Substitutions in a Two-Helix Minibinder Against a MarR Family Regulator

A surface that mixes greasy side chains with positive charges sets a binder two tasks: it must cover the nonpolar groups while leaving the polar ones access to water or a suitable partner. The site considered here, on a MarR family transcriptional regulator from Anaerostipes, is such a surface, with phenylalanines and aliphatic residues lying among histidines, lysines and arginines.

Target sequence: MYEDDGIYHLLLKINHKNFAIGFAYLKEAGLHPGQMPLITSLYKKEGVTQKEIADKLGIKPSTINVMIRRLEKKEFVIRKQDPEDQRRSLVYLTVHGRQIYEKISGAAVDIKDQVMNTFTEDEKEELFRLLTKFYEGLEKLVDLEMGTCKCKE

Starting binder, 65 residues: MTEDERKVNELFEAYELAKPELNEAERISNELFAAGDHKEAVDTLDFALVEAFGRIERRSLRLQE

Computed backbone of the complex, before any changes:
């Protein structure tokens, strides 16, 4: 029997479980969730300067340097001098770092499939529709609070 | 320890702290829900999630400073 409080309680527990599962997989891989924006950025485009990474992520360059050094110690990234500009140091994923990122991405897909494979296609479609309806309701409330609601314009 | 290293450490610690805090909050929340205290169960887990994720967000924003 689903009451409104029961629905909200379940959503909160789902949020907690997603956090716990994701954190456990990253920790086993030797990564911390705080490092993921940096590694994801390099996976998409490596051979970039620390400043370029800092600008993309909105993080102070000296702080990016700390994070890169920690990843270097674990052999996830390396830094190379730009052969065309010796003042520049370019950051790359190692073979190990790329393999680990791909393993984490594959594991996330596997977990999602294990949960979703218990659903029929009709159930997935209905779940998506209902979750979309819930999300849109919340989004309208956030927009109203921030003064960006279309009905206010 | 540099200020930048301290900021990164604090972010990482916020993640580590969230794990036991949320586990305990969910345990308590489940007990409250089973006892019929449904609003209190929701509030307990909700406040814990807001605090844990808020701590992470605040530490993440400090990396921009």
């Amino acid at each position: 029997m689903y009451e409104d409080d029961g629905i909200y309680h379940l959503l909160l527990k789902i949020n907690h479980k997603n956090f716990a599962i994701g954190f456990a997989y990253l920790k086993e891989a030797g990564l911390h969730p705080g490092q993921m924006p940096l590694i994801t950025s390099l996976y998409k485009k490596e051979g970039v300067t620390q400043k370029e990474i800092a600008d993309k992520l909105g993080i102070k360059p000296s702080t990016i340097n700390v994070m890169i050094r920690r990843l270097e110690k674990k052999e996830f990234v390396i830094r190379k001098q730009d052969p065309e500009d010796q003042r520049r140091s370019l950051v790359y994923l190692t073979v190990h770092g790329r393999q680990i990122y791909e393993k984490i991405s594959g594991a996330a897909v596997d977990i999602k499939d294990q949960v979703m494979n218990t659903f029929t296609e009709d159930e997935k479609e209905e779940l998506f529709r209902l979750l979309t309806k819930f999300y849109e309701g919340l989004e309208k409330l956030v927009d109203l609070e921030m003064g960006t609601c279309k009905c206010k314009e | 320890m540099t200020e930048d290293e301290r900021k990164v450490n604090e972010l990482f610690e916020a993640y580590e702290l969230a794990k036991p805090e949320l586990n305990e909050a969910e345990r308590i929340s489940n007990e409250l829900f089973a006892a019929g205290d449904h609003k209190e169960a929701v509030d307990t887990l909700d406040f814990a999630l807001v605090e844990a994720f808020g701590r992470i967000e605040r530490r993440s924003l400090r990396l921009q400073e």

Every structure and binding effect described here is a computed prediction rather than a measurement.

The binder's first helix runs from target T63 and R70, past F23 and F19, to H16 and H9. Its second helix returns over target L12 and ends near the target loop from G58 to K60. Each candidate is made from, and compared with, the best design so far, called the parent sequence.

1. What F12L with E26N produces is weaker predicted binding. Both positions lie in the first helix. In the parent sequence, F12 rests against target H32, G34 and Q35, while E26 hydrogen-bonds to target H16 and forms a salt bridge with K17. The candidate cannot be placed reliably on the target, and this pair alone does not separate loss of the ring from loss of the charge.

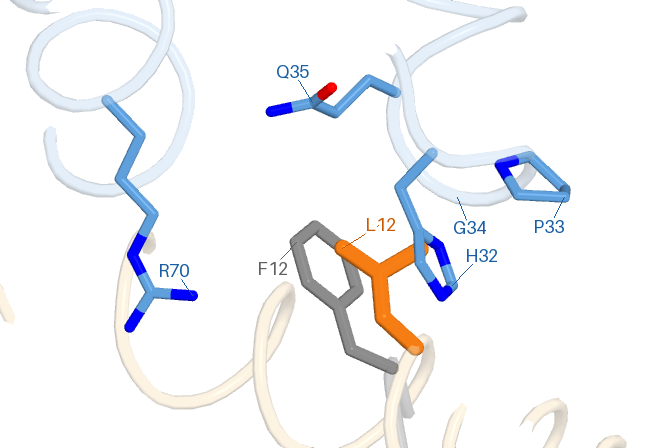
F12L is overlaid on the parent pose near target H32, G34 and Q35, with the old side chain gray, the new one orange and target residues blue. These views use one predicted model apiece and draw its polar contacts as dashes; the description keeps to bonds found in a majority of the models.

2. Variant D4Q with F12L shows a computed loss in affinity. Binder D4, early in the first helix, pairs with target K60 and hydrogen-bonds to S62 and T63. Glutamine is longer and uncharged, so it may suit these partners less well. However, F12L is again present, and no dependable complex emerges to apportion the loss.

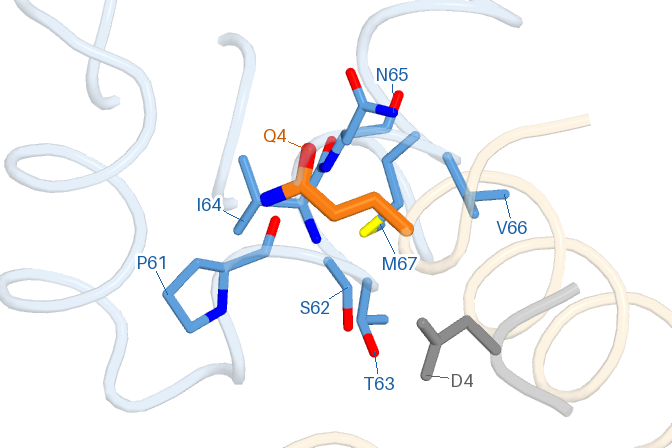
D4Q is overlaid on the parent pose near target S62, T63 and V66.

3. Against the target, F33Y with A41T makes for a worse predicted binder. Binder F33, late in the first helix, lies on target G6 and H9, and binder A41 grazes H9 from the second helix. Both substitutions add a hydroxyl and some bulk, which may crowd this corner, but the candidate's placement is too uncertain to tell.

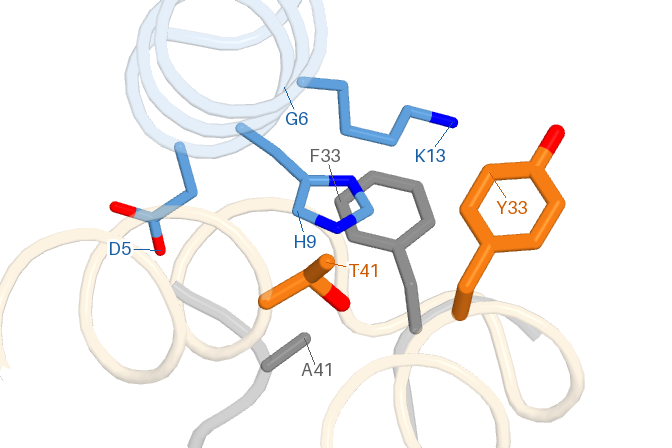
F33Y and A41T are overlaid on the parent pose near target G6 and H9.

4. What V8A with L11H produces is weaker modelled binding. In the first helix, V8 nestles among target V66, M67 and R70, whereas L11 only brushes target H32 and G34. Alanine would fill less space, and histidine brings polarity to a nonpolar position. Either could matter, and the new contacts cannot be assigned with confidence.

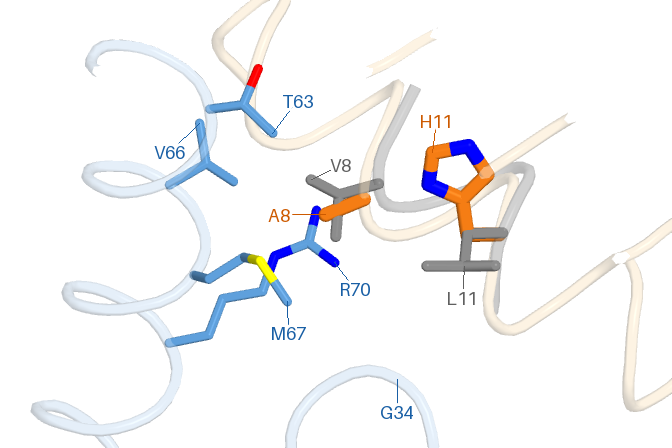
V8A and L11H are overlaid on the parent pose near target G34, V66, M67 and R70.

5. Variant A41M shows a predicted loss in affinity. The binder's alanine makes only glancing contact with target H9, and the methionine variant has no well-defined position on the target. A residue with little contact need not have free space around it, and the longer side chain may simply not fit.

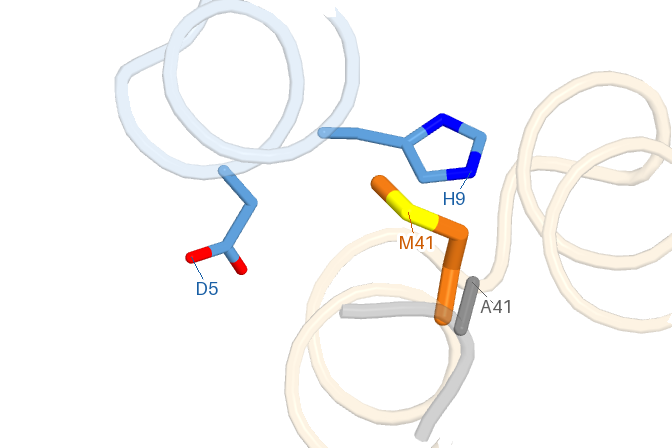
A41M is overlaid on the parent pose near target D5 and H9.

6. Against the target, L22T is expected to make a worse binder. Binder L22, midway along the first helix, lies against the rings of target H16 and F19. Threonine is shorter, more polar and less favorable in a helix. Any of these properties could be responsible, since no trustworthy arrangement of the complex is available to distinguish them.

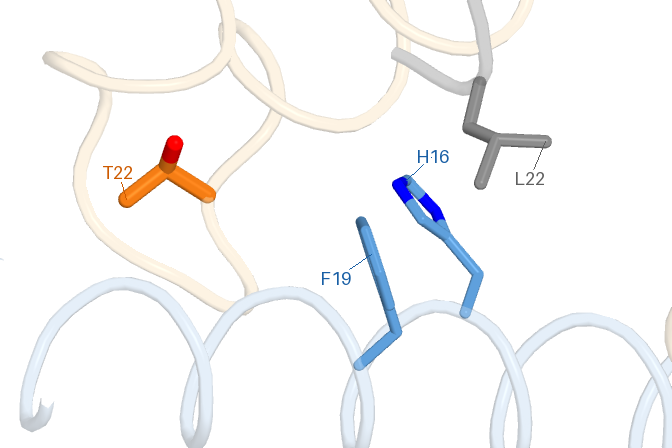
L22T is overlaid on the parent pose near target H16 and F19.

7. What Q64R produces is tighter predicted binding. At the end of the binder's second helix, glutamine leans on target G58. Arginine keeps that contact and adds a hydrogen bond to the G58 backbone, although binder E5 loses its salt bridge with target R69. A long hydrogen-bond donor plausibly suits the accessible backbone of a loop. Q64R enters the parent sequence.

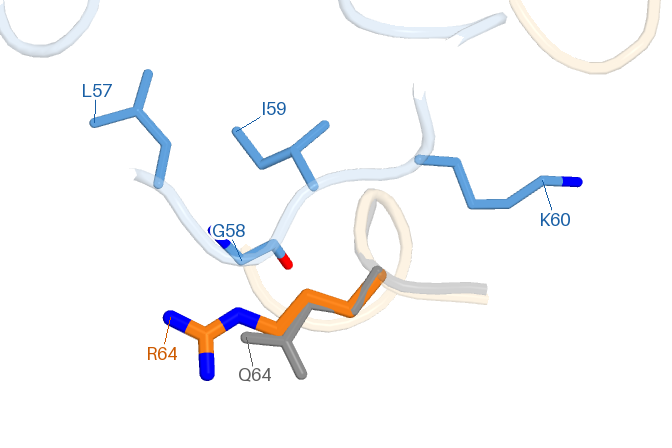
Q64R is shown with target L57, G58, I59 and K60.

8. Variant E65M shows a modelled loss in affinity. The binder's last residue only skims target K60, whether it is glutamate or methionine. Elsewhere, binder D4 loses its hydrogen bond to target T63, while binder E5 regains its salt bridge with target R69. Removing a negative charge near a lysine may be costly, though the contacts give no clear explanation.

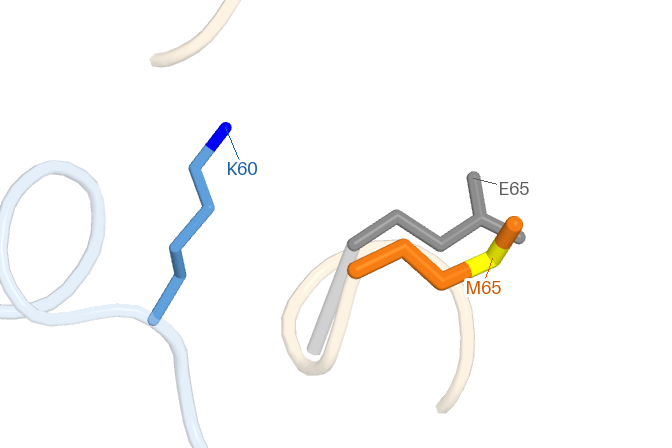
E65M is shown with target K60.

9. Against the target, E65L makes for a worse predicted binder. Leucine replaces the same glutamate near target K60, and this time the binding arrangement is unresolved. Two different nonpolar residues now fare worse here, which suggests that the acid is useful even without close contact.

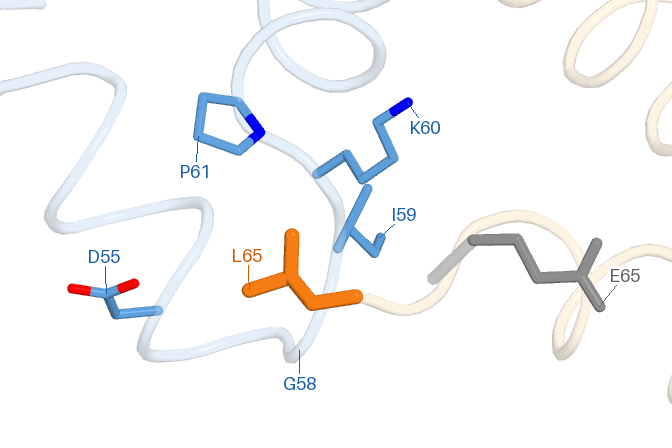
E65L is overlaid on the parent pose near target G58, I59, K60 and P61.

10. What K19Y produces is much tighter predicted binding. The binder's lysine, in the first helix, lies against target F23, whereas tyrosine spreads across target F19, A20 and F23. A broad aromatic ring probably covers this nonpolar patch better than a flexible, charged chain. The substitution also removes a positive charge that sits near target K27 in the starting design. K19Y joins Q64R in the parent sequence.

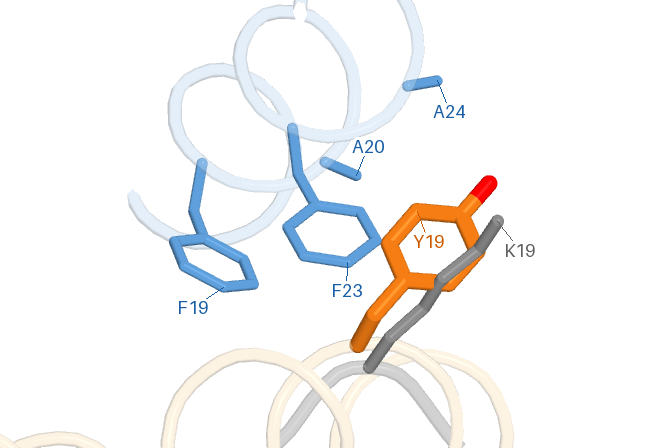
K19Y is shown with target F19, A20, F23 and A24.

11. Variant N23F shows a computed loss in affinity. One helical turn beyond the new tyrosine, binder N23 hydrogen-bonds to target H16. Phenylalanine touches both H16 and A20 of the target but cannot form that bond. The added nonpolar contact apparently does not repay the loss of a polar partner for the histidine.

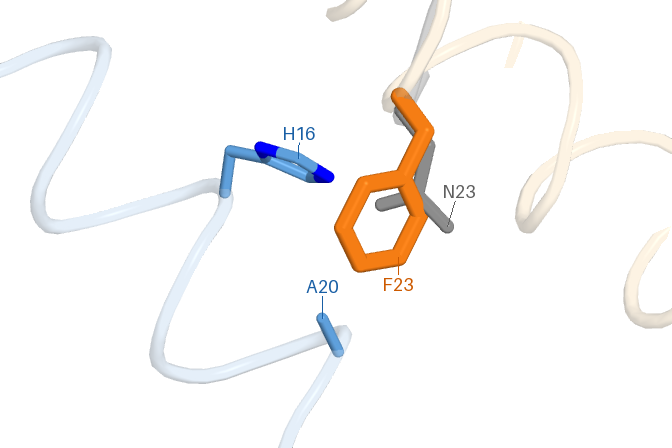
N23F is shown with target H16 and A20.

12. Against the target, N23Y is predicted to make a worse binder. Despite its hydroxyl, tyrosine does not reproduce the asparagine's hydrogen bond and scarcely meets target H16. Taken together, the two aromatic substitutions suggest that this position suits a compact polar side chain.

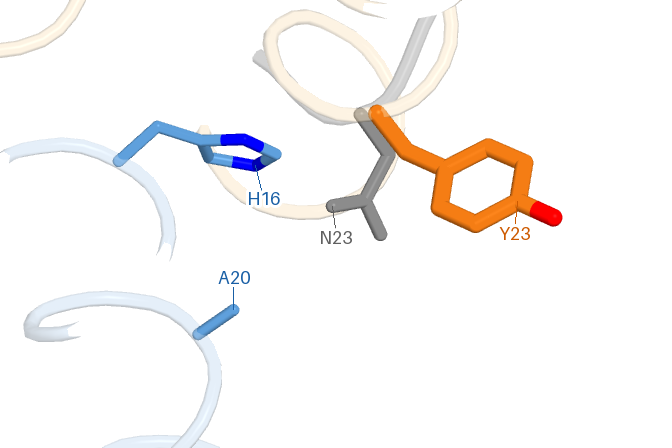
N23Y is shown with target H16 and A20.

13. What N9D with P20V produces is tighter computed binding. At binder position 9, a hydrogen bond to target R70 becomes a salt bridge, as a charged group replaces a neutral one of similar shape. Binder position 20 has no consistent target contact before or after, but removing proline may steady the first helix. Nearby, binder Y15 regains contact with target F23, and binder Y19 loses contact with target F19. Neither substitution is tested alone, so the credit cannot be divided. Both enter the parent sequence.

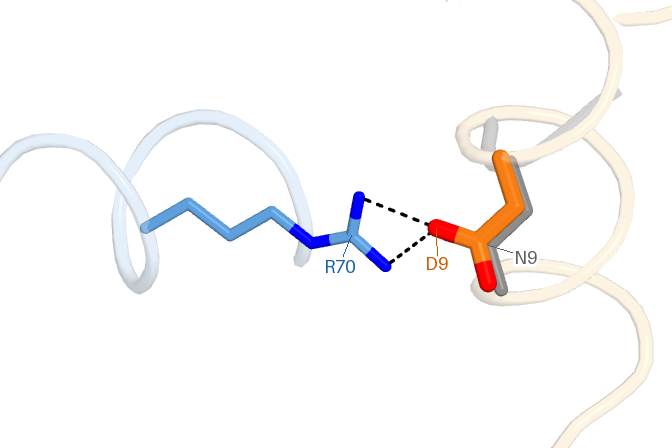
N9D is shown with target R70.

14. Variant Y15H with E26D shows a predicted loss in affinity. In the first helix, Y15 spans target F19, F23, H32 and P33, while the smaller histidine retains only F23 and P33. Shortening binder E26 gives up the hydrogen bond to target H16 and moves the salt bridge from target K17 to K13. Reduced aromatic coverage, the altered polar contacts or both may be responsible.

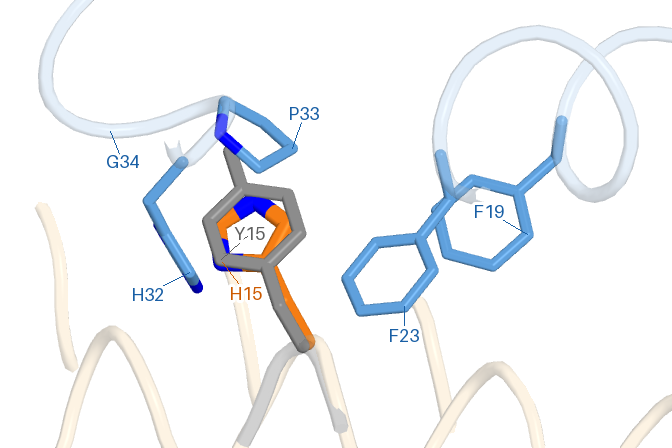
Y15H is shown with target F19, F23, H32 and P33.

15. Against the target, D43E with D46H makes for a binder predicted to be essentially unchanged. In the second helix, position 43 has no lasting target contact with either acid. Histidine at position 46 keeps the aspartate's contact with target L12 and adds packing and a hydrogen bond with target Y8. These extra contacts bring no evident net benefit to the pair, and the parent sequence is retained.

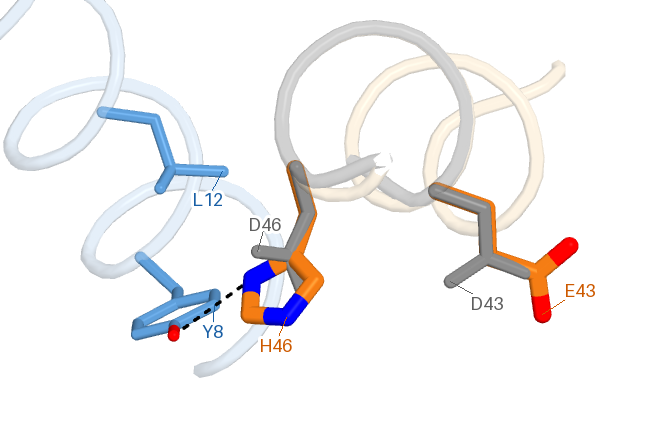
D46H and D43E are shown with target Y8 and L12.

16. What E26N alone produces is roughly unaltered predicted binding. Asparagine still touches target H16 but loses the hydrogen bond to it, along with the contact with target K13 and the salt bridge to K17. Binder L22 also slips off target H16, while binder Y19 recovers target F19, perhaps in compensation. This tolerance points toward F12L as the liability in the first candidate, although the parent sequences differ. E26N is not carried forward.

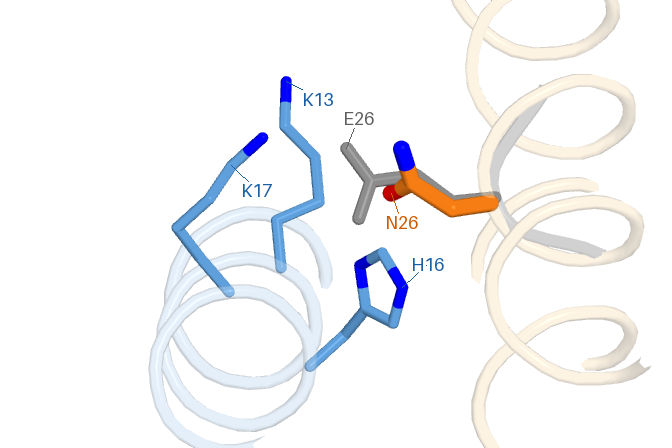
E26N is shown with target K13, H16 and K17.

The best design is candidate 13, which carries N9D, K19Y, P20V and Q64R. It is predicted to bind far better than the starting binder, and its interface is modelled with confidence.

Final sequence: MTEDERKVDELFEAYELAYVELNEAERISNELFAAGDHKEAVDTLDFALVEAFGRIERRSLRLRE

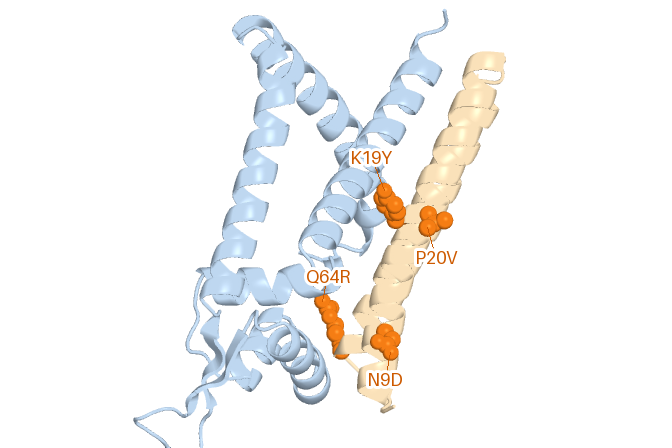
The whole final complex is shown with the target pale blue, the binder pale orange and the side chains that differ from the start as orange spheres.

For this target, the predictions favor aromatic coverage at the center of the site, with polar partners on either side. The clearest preference is for tyrosine at binder position 19, over target A20 and F23. Binder V8, F12, Y15, L22 and F33 supply further packing along the first helix, although only L22 among them is varied alone. The untested V42, L45, L49 and F53 continue that surface on the second helix.

Among the binder's polar positions, the predictions favor asparagine at 23 for target H16, arginine at 64 for the backbone of target G58, and an acid at 65. They also favor aspartate at 9, opposite target R70, in combination with valine in place of proline at 20. Binder D4 keeps its hydrogen bonds to target S62 and T63, whereas the charge at binder position 26 appears dispensable. The changes to avoid, on these predictions, are aromatic rings at 23, nonpolar residues at 65, methionine at 41, threonine at 22 and, less certainly, smaller side chains at 8, 12 and 15.